The target is an HTH-type transcriptional regulator from Thermococcaceae.

Target sequence: MPVNARDKTKFIEIVERMLTRWGYGSTEARVYAVLLFHGEPMTISELAKETGLSRSSISIALSKLTREYFVTCKRRGRIKYFTAVPIFLEKFLKIPKDTLEREIKPLKSIVEKLMDEADEGRKRQLEDVKKELDVLECMLKKIIELEEKESECISSSRSS

Starting minibinder, 87 residues: GPTPEEARRGQQAIKNAMEQVFDLQDDAADRANAADPALAAAGGKSEELKEEIKTLDEIGEFLEAVHDNVLLPLYFEIERMLEEAEQ

Structure prediction before any mutation:
């Protein structure tokens, strides 16, 4: 079942924006976003076809992403395949309110739509992404709650 | 040492070499993958096909090592030099 092209574009844009905010280059952000969207392992040649980037630029980006634990590499037969790791927690803790409202909630909505249309193999991959987003949402809400309680204590002390 | 322009040309040459390595890796893998069914049809007993597949696999492994252990490290070394020159 083909995925809505608009939803694919929005998914990729949101993920790219997150990585760019975290200080990653545009090539790294694009490669990661495409891998995360597909949920299945991809070769460098497949990534080149999908992104329009050269295989050498993608190889360089993948090397950087692998060192940062965003991507893992496995061999299937004679070819290397790369898979995105949804390591959202560590990166999202810097700006919890904006992250929750502007990125996590919209991304969860898109992932749920993609899961509704996916076959069983892709659905399982998207379920892993959804589980990470659910955990992150819960933790961001608790962090926001704690920050609000701390702010109340500081504000009360200063007002006194 | 090299000028920043010379260093950037070196990085482009390395990227061009990576593209050539990818082409050669694909060719070796395609040939090996095509040979696997022929060996199976011979009941696994064709020494010529076994040797061909072994050679193609060794070529693929060598090209991967060239990319991973030569081209990538050299590219990043040049990138580091360019970043230091900008400071």

Every structure and every effect on binding described here is computed, not measured.

Trial 1 applies N33Y/H67N/Y75H to the starting design, and the variant ranks lower. The mutations add an aromatic ring to the binder's first helix and shrink two side chains on its second. Neither the starting design nor the variant is placed reliably on the target, so contacts cannot explain the difference.

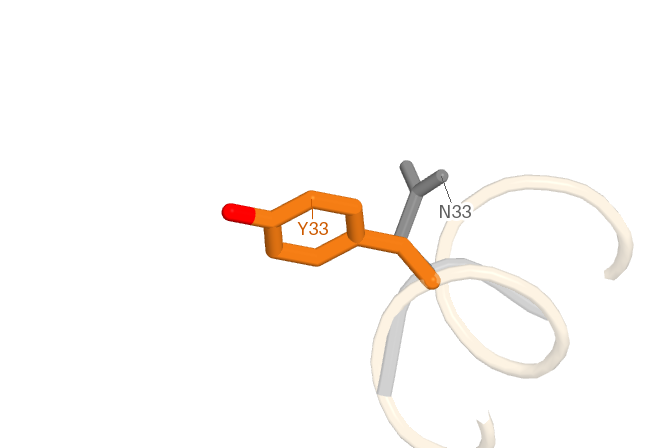
N33Y with the old binder laid onto the new pose, the old side chain gray and the new one orange; target residues, blue in close-ups, are too distant to appear here. Each close-up shows one of several predicted models, with close polar atoms joined by dashes; the discussion ignores those that don't recur across predictions.

In trial 2, E19F/D57S/E64W decreases predicted affinity. Three acidic residues across both helices give way to two aromatics and a serine, making the binder less negative and more hydrophobic without settling where it sits.

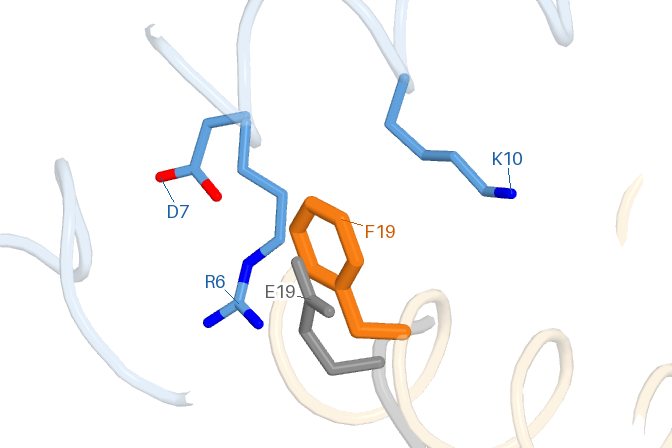
E19F with the old binder laid onto the new pose, beside target Arg6, Asp7 and Lys10.

Trial 3 tests A32D alone, which also ranks lower than the start. A carboxylate replaces a small nonpolar side chain on the first helix, and the binding mode stays uncertain.

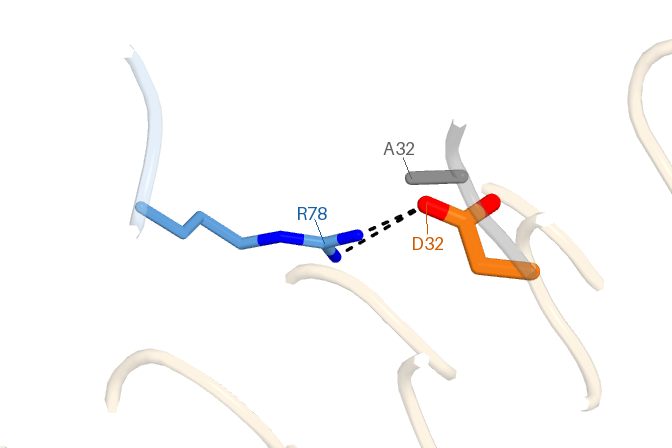
A32D, shown with target Arg78.

With E19K in trial 4, predicted affinity decreases. This reverses a charge on the first helix, again without a dependable model of the complex.

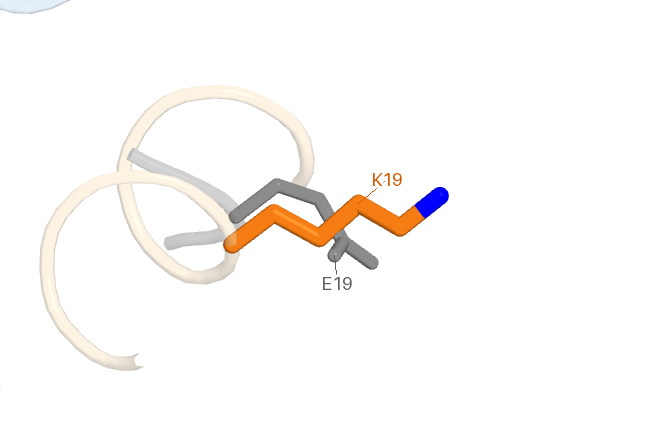
E19K with the old binder laid onto the new pose and no target residue near enough to draw.

Trial 5, E19W, ranks lower as well and has no trustworthy placement. A positive side chain and a bulky aromatic have now each done worse than the binder's Glu19, which suggests that the acid is useful there.

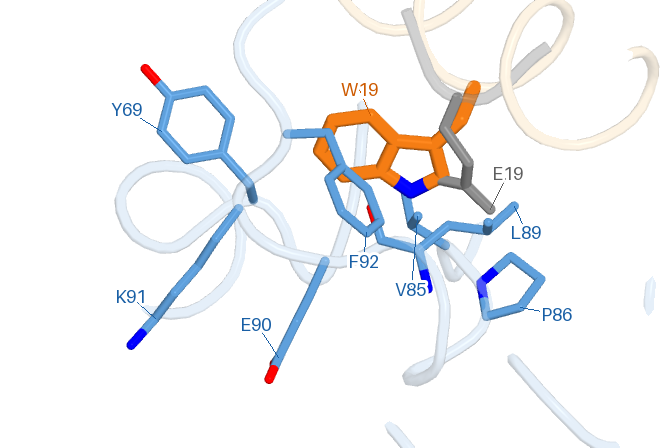
E19W with the old binder laid onto the new pose, among target residues including Tyr69, Pro86, Leu89 and Phe92.

E79K, in trial 6, decreases predicted affinity. This charge reversal lies on the second helix, but the complex is too uncertain to tie the loss to any contact.

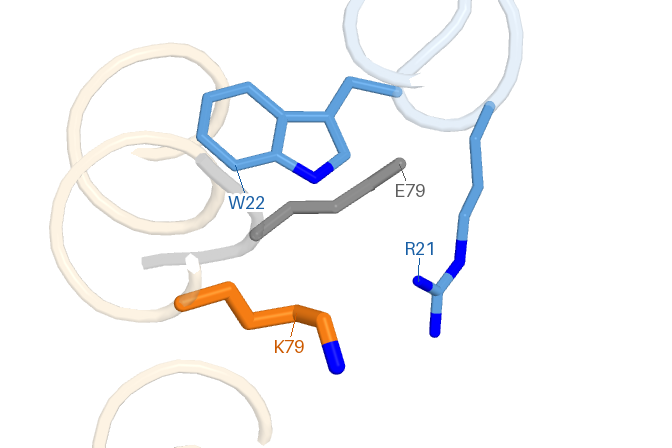
E79K with the old binder laid onto the new pose, near target Arg21 and Trp22.

Trial 7 makes F76Y and ranks lower. Adding a hydroxyl to this second-helix ring leaves the binder's position unresolved, and the starting sequence remains the best design so far.

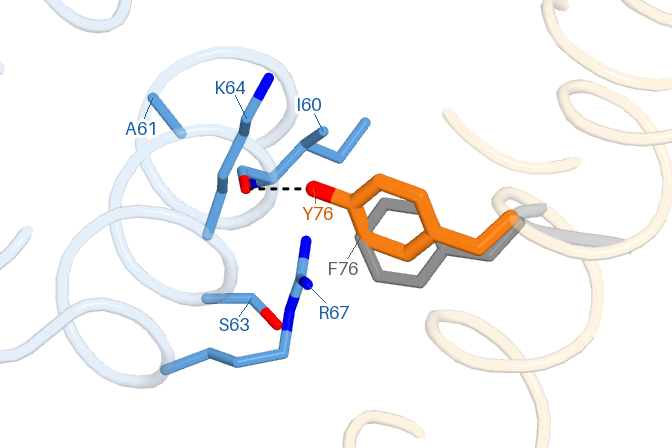
F76Y, shown with target Ile60, Ala61, Ser63, Lys64 and Arg67.

In trial 8, A29Y greatly increases predicted affinity. The binder now adopts a well-defined position, with its new Tyr29, on the first helix, lying against target Arg78. An aromatic ring offers a broad surface to arginine's long chain and flat guanidinium group, which alanine cannot do, and this plausibly helps fix the arrangement. A29Y is carried forward.

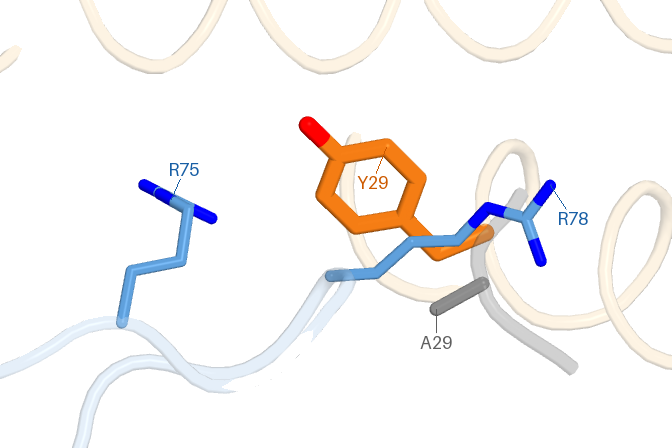
A29Y, shown with target Arg75 and Arg78.

Trial 9, F22Y/Y29E/F76Y, ranks far lower than the A29Y design. Beforehand, binder Phe22 rests against target Ile44, Arg55 and Ser59, binder Tyr29 against target Arg78, and binder Phe76 against target Ile60, Ser63 and Lys64. Afterward, the binder has no reliable placement. Losing the ring at position 29 may be responsible, or the new hydroxyls may fit poorly where the phenylalanines pack, but the trial does not separate these effects.

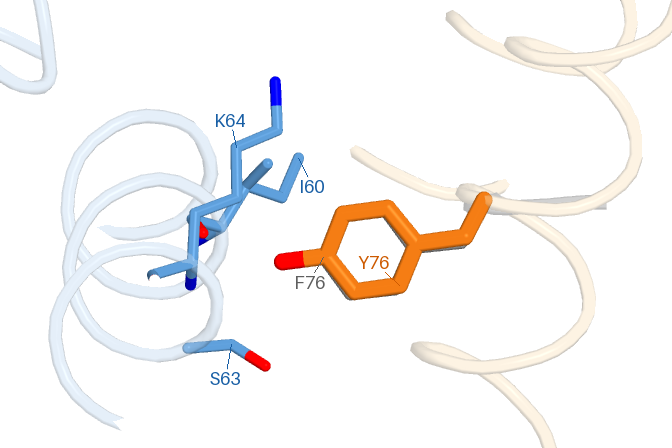
F76Y with the variant laid onto the earlier design's pose, beside target Ile60, Ser63 and Lys64.

Predicted affinity decreases sharply with K15G/E19H/F76I in trial 10. In the best design so far, binder Lys15 contacts target Ser56 and Ile60 and hydrogen-bonds to Ser57. Binder Glu19 forms a salt bridge with target Arg55 and hydrogen bonds to Ser56 and the backbone of both residues. The variant loses this defined binding mode. Glycine removes a side chain and tends to weaken helices, histidine lacks the negative charge, and isoleucine lacks the flat ring of Phe76, so any of the three could contribute.

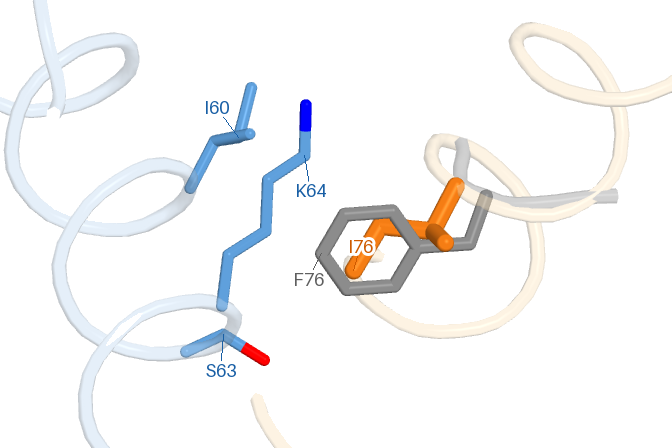
F76I, shown with target Ile60, Ser63 and Lys64.

Trial 11 introduces I53E/L72I/F76D on the second helix and ranks lower. Binder Ile53 only grazes target Arg78, whereas Glu53 forms a salt bridge with it. Binder Ile72 meets target Ile60 and Ser63, as Leu72 does. Binder Asp76 gains a salt bridge to target Arg67 but gives up the phenylalanine's packing against Ile60, Ser63 and Lys64. One reasonable reading is that the new charge pairs, which must compete with water, do not repay the lost aromatic packing.

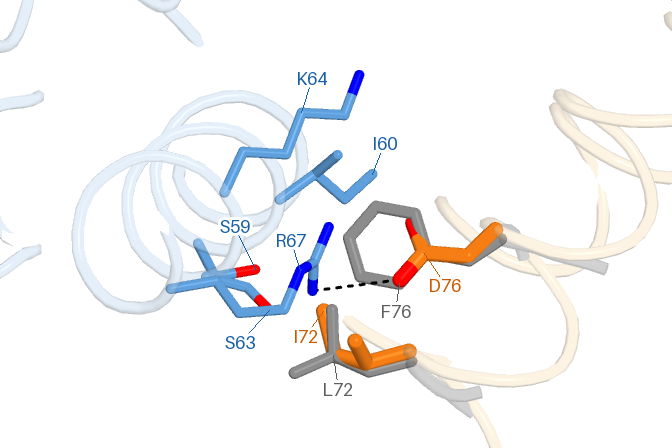
L72I and F76D, shown with target Ser59, Ile60, Ser63, Lys64 and Arg67.

E86L alone, in trial 12, causes a large decrease in predicted affinity. Glu86 sits near the binder's C-terminus and has no persistent contact with the target, yet with leucine there the complex becomes uncertain. The contacts do not explain this result.

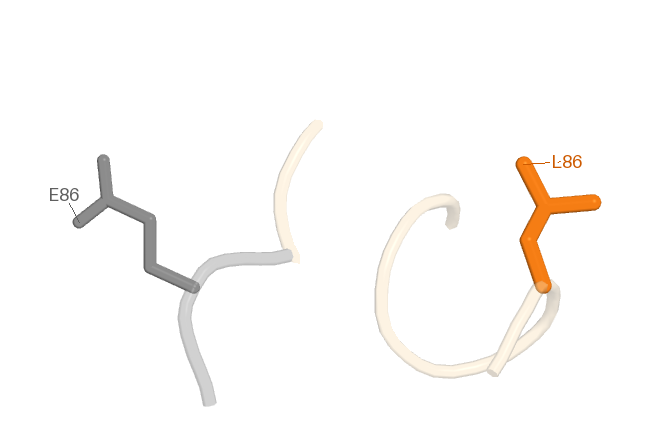
E86L with the variant laid onto the earlier design's pose and no target residue near enough to draw.

In trial 13, K15R/E19Q/D26E ranks far lower. Binder Glu19 and Asp26 both form salt bridges with target Arg55 before the change, while binder Lys15 hydrogen-bonds to target Ser57. The variant cannot be placed dependably. Although each mutation is conservative, glutamine removes a charge, glutamate lengthens an acid and arginine enlarges a basic group, so this patch may need both matching charge and precise reach.

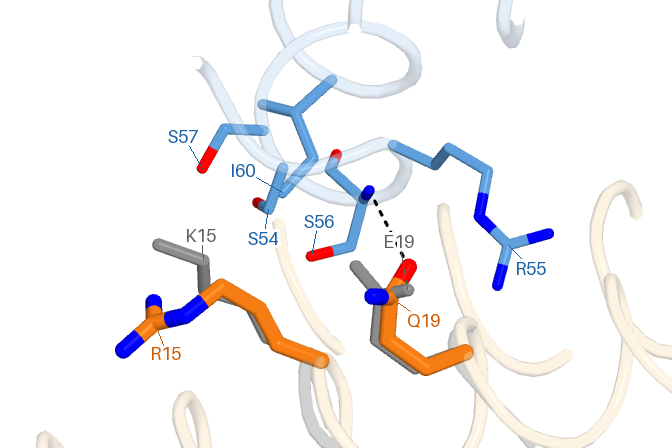
E19Q and K15R, shown with target Ser54, Arg55, Ser56, Ser57 and Ile60.

Trial 14 brings G10A/N16D/M81Q, and predicted affinity increases greatly. None of these binder positions touches the target consistently, before or after, so direct contacts do not account for the gain. Ala10 may steady the first helix, Asp16 adds negative charge that may suit a basic target surface, and Gln81 makes the second helix more polar. No single mutation can be credited, and all three join A29Y in the best design so far.

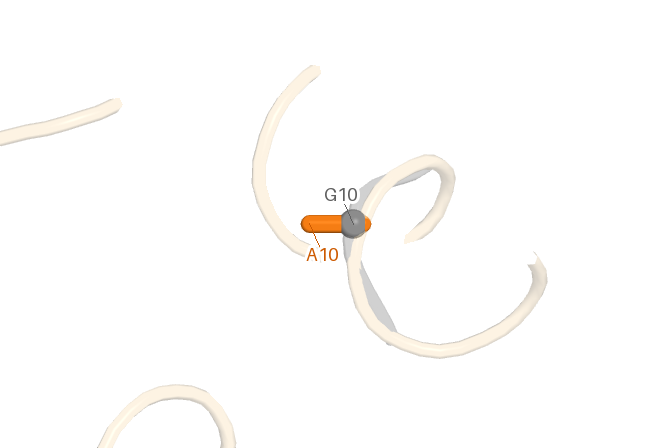
G10A, with no target residue near enough to draw.

Trial 15, D26N/Y29F/E79I, ranks far lower than that design. It removes the charges behind two salt bridges, binder Asp26 to target Arg55 and binder Glu79 to target Lys64, and takes the hydroxyl off the ring that meets target Arg78. The binder no longer has a well-defined position. The lost charges are a likely cause, though a role for the hydroxyl cannot be excluded.

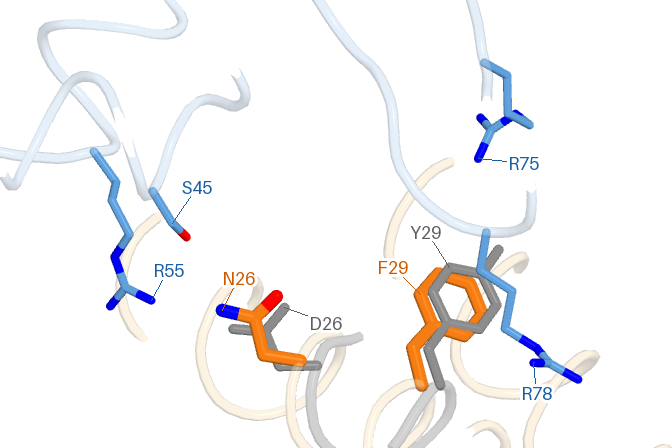
Y29F and D26N, shown with target Ser45, Arg55, Arg75 and Arg78.

The best design overall comes from trial 14 and carries G10A/N16D/A29Y/M81Q. It ranks far higher than the start, and its interface is predicted with confidence.

Final sequence: GPTPEEARRAQQAIKDAMEQVFDLQDDAYDRANAADPALAAAGGKSEELKEEIKTLDEIGEFLEAVHDNVLLPLYFEIERQLEEAEQ

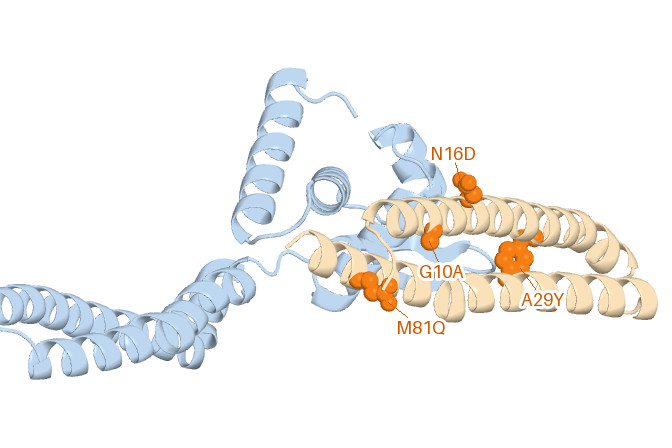
The whole final complex, with the target pale blue, the binder pale orange and the side chains that differ from the start as orange spheres.

Against this target, the predictions favor acidic side chains facing its arginines and lysines. Target Arg55 pairs with binder Glu19, Asp23 and Asp26, and target Arg78 with binder Asp36 and Asp57. Binder Glu64 reaches target Arg75 and Lys80, binder Asp68 also meets Lys80, and binder Glu79 pairs with target Lys64. Hydrogen bonds from binder Lys15, Glu19, Asn33 and His67 go to target Ser57, Ser56, Arg78 and Ser59, respectively.

The models also favor large packing residues among these polar contacts. Tyrosine at binder position 29, against target Arg78, has the clearest support because it is introduced alone. Binder Phe22 covers target Ile44, Arg55 and Ser59, while binder Met18, Leu72, Tyr75 and Phe76 gather around target Ile60.

The changes to avoid, judged mostly from combined mutations, are neutralizing or reversing the binder's interface acids and replacing Lys15, Phe22, Tyr29 or Phe76, even with similar residues or in exchange for a salt bridge. Positions without target contacts also deserve care, as the predictions favor keeping Glu86 over leucine and adopting Ala10, Asp16 and Gln81 as a set.